Fitting a minibinder to a Chitinophagaceae response regulator

A binder for this site has to cover an oily stretch of helix bordered by charged and polar groups. Burying leucine, methionine and phenylalanine is generally favorable, but taking water from a nearby charge is costly unless the charge finds a partner. The target is a DNA-binding NarL/FixJ family response regulator, and the binder has 66 residues. All structures and binding outcomes here are computed, not measured.

Target sequence: MPTSEYFLIAEDHGLTNMGYTLFMDLHFRDSNYKIVNTMKDLQEILEQQGHRFTFAIWDLELTDDDMTNKIDFIEETVQKFPSMYILIVTTKNKLRHVNQLYGAGIRGFLVKDSKETEILNAIQTVLSGQIFESKLVKQYRAMNGSDTKSTSPAEPNPFLSLSRREQQVLRQILEGQRLKDISSDIGVKQSTIATYKHRLLEKVNARNIIELHEMARLHNFV

Starting binder: SNYTPEEKARVEKDHPWLVDMAQRIIREYGEGKLKLKEGSPAANADIARKAEELLRKMEEFMAALQ

Predicted starting complex, target first:
Amino acid sequence: MPTSEYFLIAEDHGLTNMGYTLFMDLHFRDSNYKIVNTMKDLQEILEQQGHRFTFAIWDLELTDDDMTNKIDFIEETVQKFPSMYILIVTTKNKLRHVNQLYGAGIRGFLVKDSKETEILNAIQTVLSGQIFESKLVKQYRAMNGSDTKSTSPAEPNPFLSLSRREQQVLRQILEGQRLKDISSDIGVKQSTIATYKHRLLEKVNARNIIELHEMARLHNFV
Amino acid sequence: SNYTPEEKARVEKDHPWLVDMAQRIIREYGEGKLKLKEGSPAANADIARKAEELLRKMEEFMAALQ
């Protein structure tokens, strides 16, 4: 299994293509990436190779669609491609939807006027398996809790708290691969895979593999 | 001349941190301070060239709005 990241960058301006190319050359030289500039191209690339992406930088201004539809598409995308962590980078007026966006399963939200160092920190935080919340997001959520209800927010998905390595192991377990085969495939000791399995069970509050399958099905991981 | 609010909003949508990053790269390259993980003189020069091209394209875009 490759351990390098594969980025999807969804942005609606051609000049930003050059900017993100520069950003990737500067900070993620060994990572592959794709940039799409339309919703049509985004949908096509997800259909063709969505399971390969490990990280998405996603601007909600990619379309003029209703925010309810955008949130539904994000939720569907998260459920369909759980290995792809989503960082929203968008205009400030989208902050009012941040609770619904996190409920849909994004792992970070930034406004476009954030500094380069904050963008990089957000990416690194999310890649480490954590959820990123900027000071602005924390302040908004503290003041407004659940005041922006246009759709039912999704329950927090415990599978989204898993690290990259834990999600990789989980996927192979759910496919029915034996621990020794996972160990050989990833290139680590079988005892390490067993440790990850125990941590997975604890994180999703499952007592055994049967319950793990049931939880994964409940949260559309499978 | 001056930009309308609509034109300024459109420039802001280009992620102003990308412009700031390009300006920093050019400055640091010119000062001999650009540091890349596993970098080389050729890699540094290529990144600086890309940063200059981004700023040139942005200037052309801004000029076309006038």

The binder meets the site mainly through its second and third helices. Residues belong to the binder unless identified as the target's.

The first mutant combines L18V and M58Y. L18, in helix 2, rests on target T16 and G19, while M58, in helix 3, touches target L15. The prediction is a better binder. V18 touches only target G19, which W17 and M21 now also reach; Y58 keeps target L15, though F61 loses it. The shorter valine may let helix 2 settle closer, but either edit could be responsible. This becomes the running best.

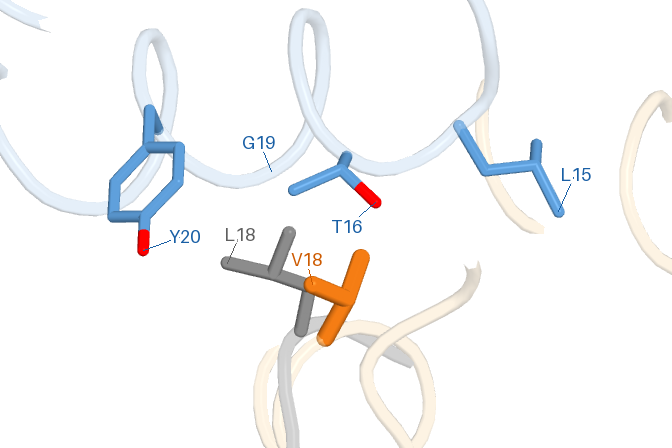
L18V beside target L15, T16, G19 and Y20, with the old side chain gray, the new one orange and target residues blue. Dashes in these pictures mark polar contacts in a single prediction; the discussion ignores those that don't recur across predictions.

Next come A22L, L36F and I47R. A22 grazes target L22, the loop residue L36 touches target L26 and R29, and I47 in helix 3 covers target L22, D25 and L26. Following these edits, the binder is expected to bind far less tightly. R47 pairs with target D25 but leaves target L22 and approaches the like-charged target R29, while K50 loses its salt bridge. Trading nonpolar packing for a competing charge is one plausible cause.

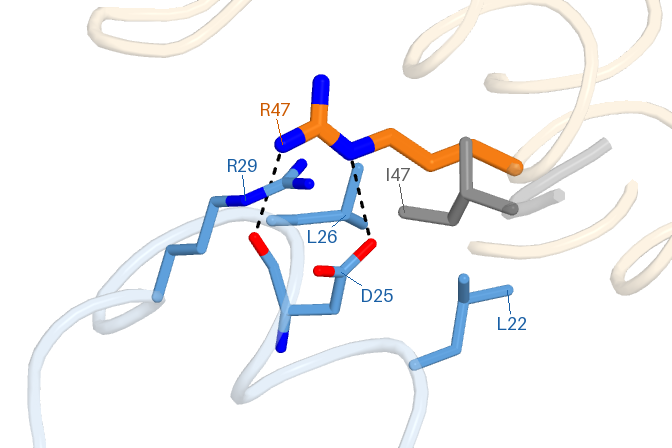
I47R with target L22, D25, L26 and R29.

Another mutant carries E38Q and K57R. E38 lies in a loop near the like-charged target D30, and K57 leans on target M18. The predicted verdict is no change. Q38 has no lasting contact and R57 keeps target M18, suggesting that the repulsion costs little. The edits are dropped.

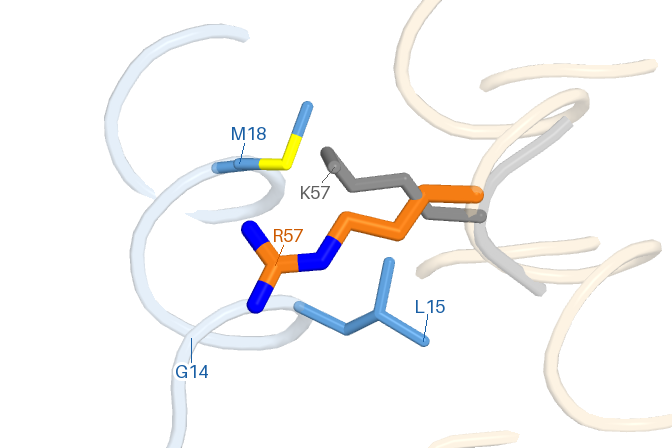
K57R with target G14, L15 and M18.

L36E and K37N alter the same loop, where L36 touches target L26 and R29 and K37 only brushes target R29. Binding is expected to stay level with the running best. E36 still meets target L26 and N37 rests on target R29, although M21 loses target L26. The loop seems tolerant of polar residues, but neither edit is kept.

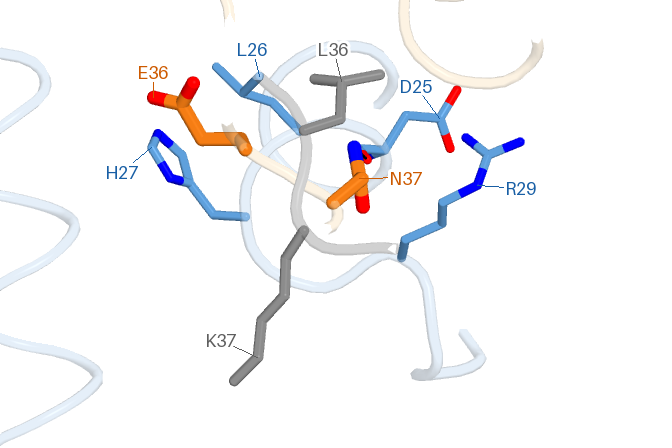
L36E and K37N with target D25, L26, H27 and R29.

A22M, A51E and F61Y replace two alanines that skim target L22 and a phenylalanine with no stable target contact. Predicted affinity falls sharply. The complex cannot be modelled reliably, so there are no contacts to interpret. Crowding or a buried charge near target L22 is a possible explanation.

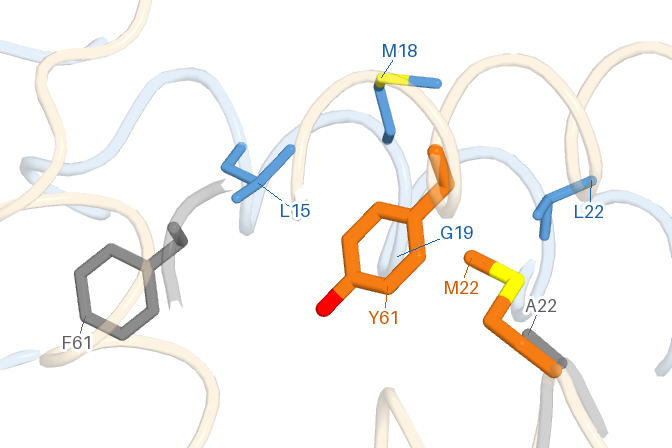
A22M and F61Y with target L15, M18, G19 and L22.

The next mutant joins D14T, H15P and I47L. In the loop before helix 2, D14 grazes target L15, T16 and K112, and H15 rests on the latter two. I47 covers target L22, D25 and L26. The set is predicted to help binding. T14 touches target H13, P15 retains the histidine's partners, and R10 gains a backbone hydrogen bond to target H13. L47 keeps both target leucines while leaving target D25. A stiffer loop and a better nonpolar match may both contribute, and all three edits are carried forward.

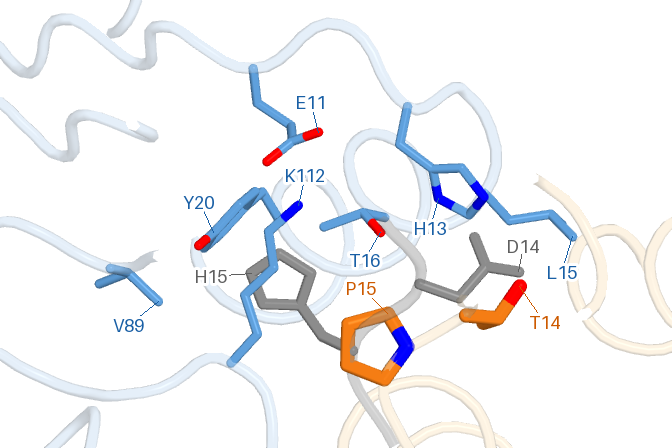
H15P and D14T with nearby target residues, including H13, L15, T16 and K112.

K37P, E38G and F61L change residues that respectively brush target R29, sit near target D30 and lie against target L15. The model gives no change in binding. G38 has no persistent contact, L61 only skims target L15, and T14 now reaches that leucine. Small gains and losses may cancel, and the running best stands.

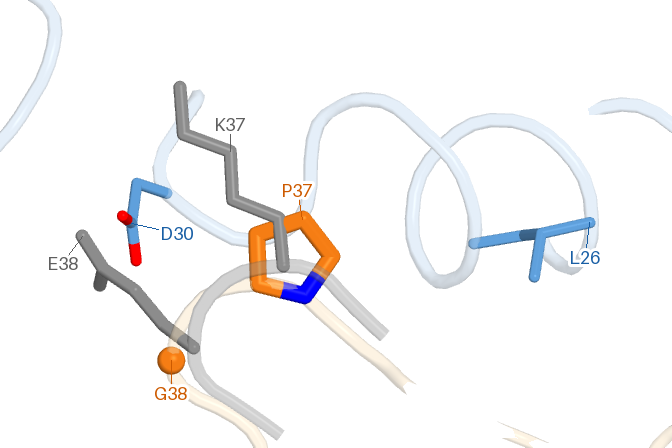
E38G and K37P with target L26 and D30.

P16D and W17H lie at the start of helix 2. P16 grazes target D113, while W17 spreads across target G19, Y20, F23, K115, E116 and I119. This binder is expected to hold the target less tightly. D16 finds no steady partner. H17 hydrogen-bonds to the backbone of target K112 and S114 but retains only target K115 and I119 from the old set. Those bonds probably cannot replace the broad indole surface.

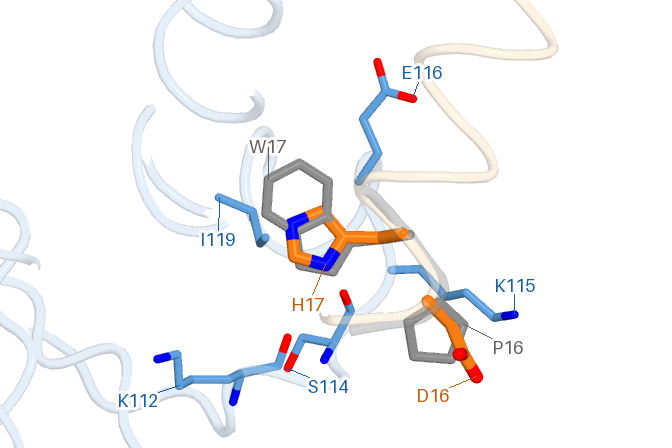
W17H and P16D, with the old binder laid onto the new pose, beside target K112, S114, K115, E116 and I119.

L36M and L54E replace leucines that touch target L26 and target M18 and L22, respectively. If they are introduced, the predicted verdict is impairment. M36 adds target R29. E54 keeps its neighbors and hydrogen-bonds to the backbone of target G19, but I25 loses target L22. A carboxylate between nonpolar side chains likely pays heavily for shedding water.

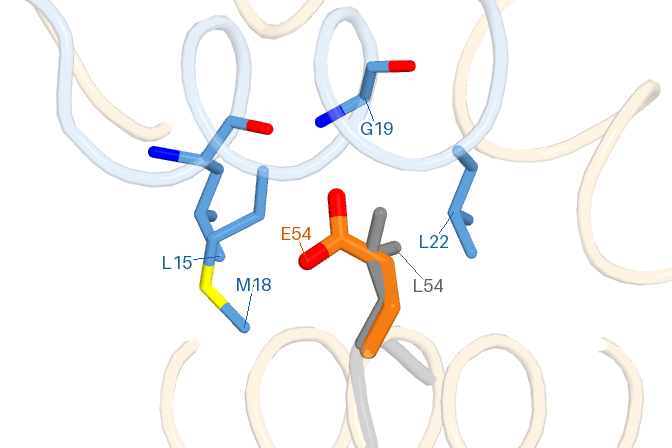
L54E with target L15, M18, G19 and L22.

R10Q and E38D follow. R10, in helix 1, both packs against target H13 and makes a backbone hydrogen bond with it; E38 remains near target D30. Binding is expected to match the running best. Q10 keeps the bond without the packing, and D38 has no lasting contact, so neither original side chain seems essential. The edits are set aside.

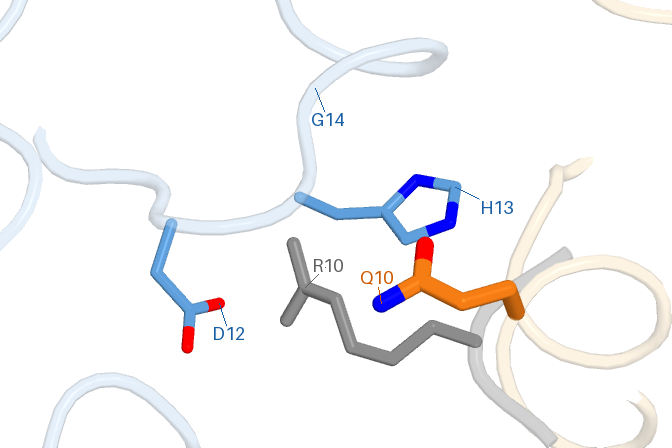
R10Q with target D12, H13 and G14.

In the M21Q and L36N mutant, the old methionine spans target G19, L22, F23, L26 and E116, and the old leucine touches target L26. Predicted affinity is maintained. Both positions lose target L26, but Q21 preserves much of the packing and hydrogen-bonds to the backbone of target G19, perhaps in compensation. Neither edit is retained.

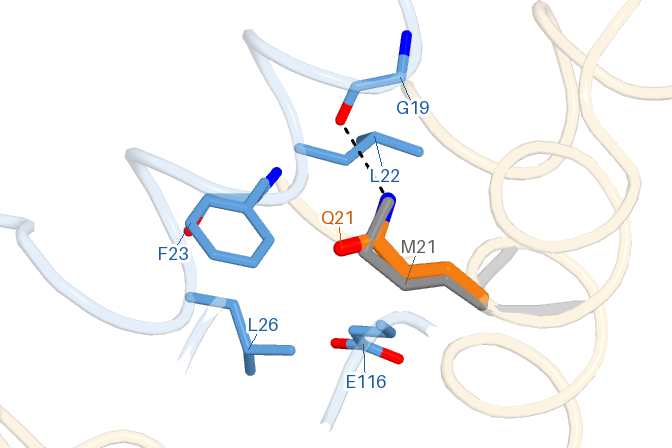
M21Q with target G19, L22, F23, L26 and E116.

P15Y, M21D and A51F come together. P15 rests on target T16 and K112, M21 occupies the middle of the site, and A51 touches target L22. The combination is predicted to hurt binding severely. No dependable binding arrangement emerges. Aspartate would bring charge near target E116 and the aromatic rings could crowd the interface, but these possibilities cannot be separated.

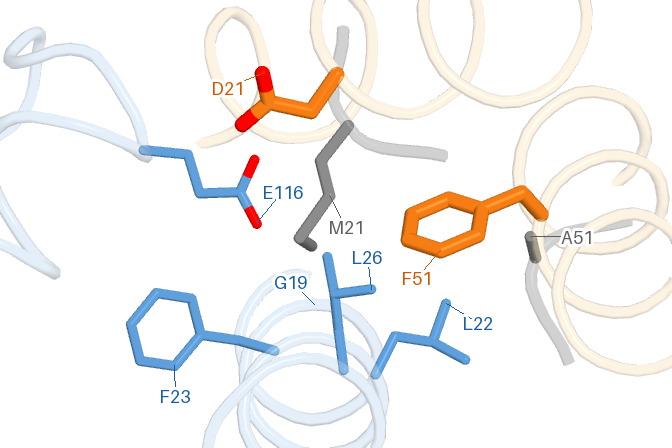
M21D and A51F with target G19, L22, F23, L26 and E116.

E38R reverses the charge near target D30, and the accompanying L54Y replaces the leucine on target M18 and L22. The prediction is a worse binder. R38 forms a salt bridge with target D30 and Y54 adds target L15, yet W17 loses target G19 and I25 loses target L22. The larger ring may prop helix 2 away from the target.

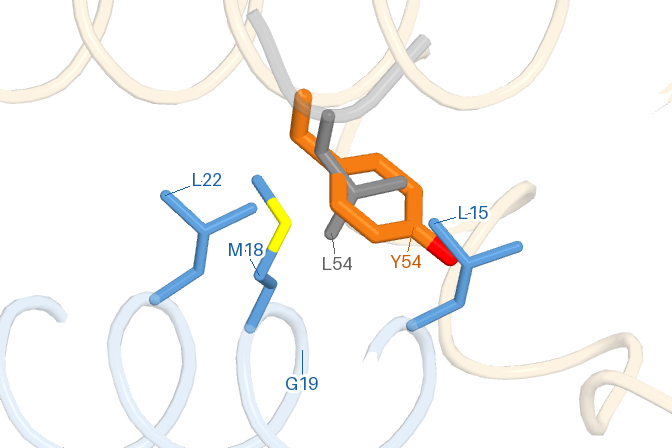
L54Y with target L15, M18, G19 and L22.

L54Y is also paired with L47H, replacing the leucine on target L22 and L26. This mutant is expected to bind much less tightly. H47 adds target D25, and the same W17 and I25 contacts disappear. Their repeated loss points to tyrosine as the disturbance, while the polar histidine may add a further cost.

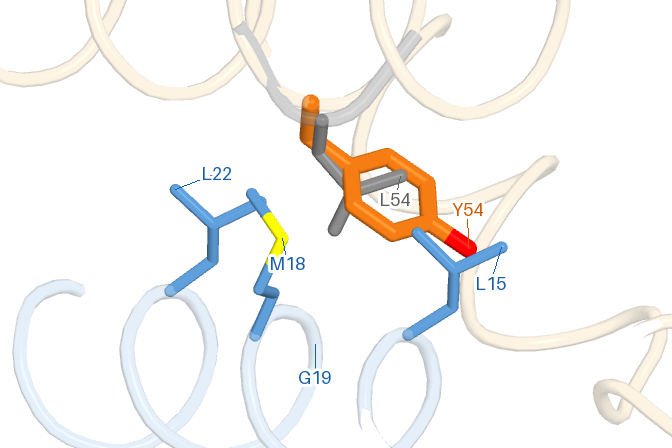
L54Y, from the mutant with L47H, beside target L15, M18, G19 and L22.

Another mutant combines E12R, at a helix 1 position with no stable target contact, and F61L, whose phenylalanine touches target L15. The predicted verdict is improvement. R12 also lacks a steady partner. L61 stays on target L15, joined by L54 and by K57, which leaves target M18. Closer packing may help, but F61L appeared in an earlier neutral mutant, so it cannot take sole credit. Both edits enter the running best.

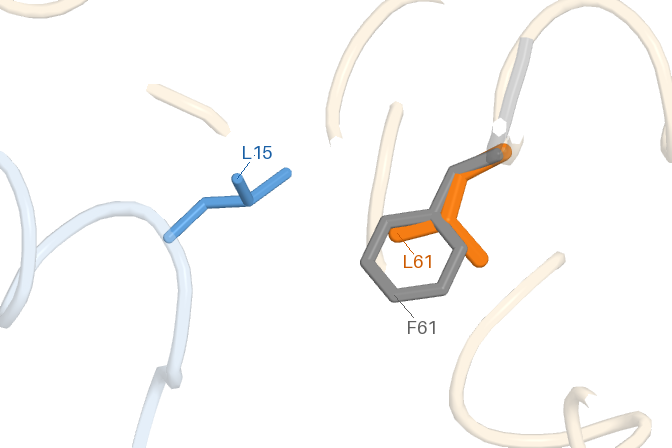
F61L with target L15.

V18K, L36Y and L47F enlarge residues that touch target G19, target L26, and target L22 and L26, respectively. Binding is expected to drop far below the running best. K18 gains a salt bridge with target E11 and a hydrogen bond to the backbone of target T16. F47 adds target D25, and Y36 slips off target L26. R10 loses its bond to target H13, P15 loses target T16, and W17 loses target G19, suggesting that the added bulk disturbs the fit.

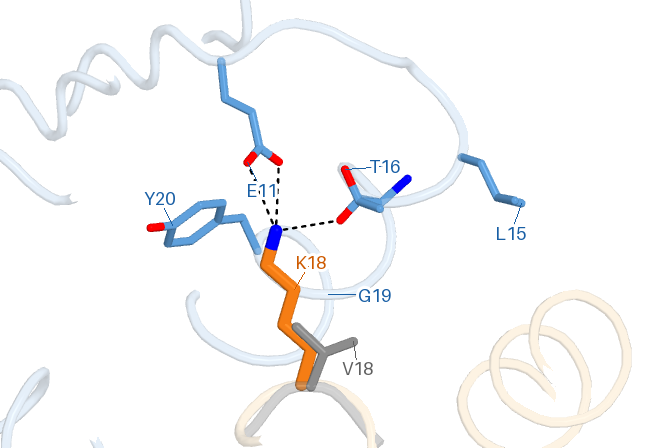
V18K with target E11, L15, T16, G19 and Y20.

The best design overall carries E12R, D14T, H15P, L18V, I47L, M58Y and F61L. It is predicted to bind far better than the start, with a confidently modelled interface.

Final binder: SNYTPEEKARVRKTPPWVVDMAQRIIREYGEGKLKLKEGSPAANADLARKAEELLRKYEELMAALQ

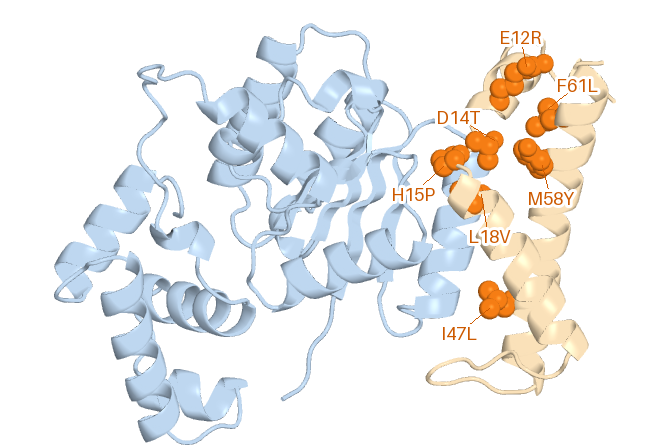
The final complex, with the target pale blue, the binder pale orange and side chains that differ from the start as orange spheres.

The predictions favor close, mostly nonpolar packing along the target helix. Helix 2 supplies a broad aromatic at 17, a compact residue at 18 over target G19, and a long uncharged methionine or glutamine at 21. I25, L47, a small A51 and L54 surround target L22, while L54, K57, Y58 and L61 gather around target L15. P15 rests on target T16 and K112, and salt bridges join R24 to target E116 and K50 to target D25. The loop at 36 to 38 tolerates several polar replacements.

Although the edits came in groups, the predictions argue against charges or rings at 47 and 54, enlarging 18, 22 or 51, and shrinking 17. New hydrogen bonds and salt bridges are poor exchanges when they disturb the packing that carries this interface.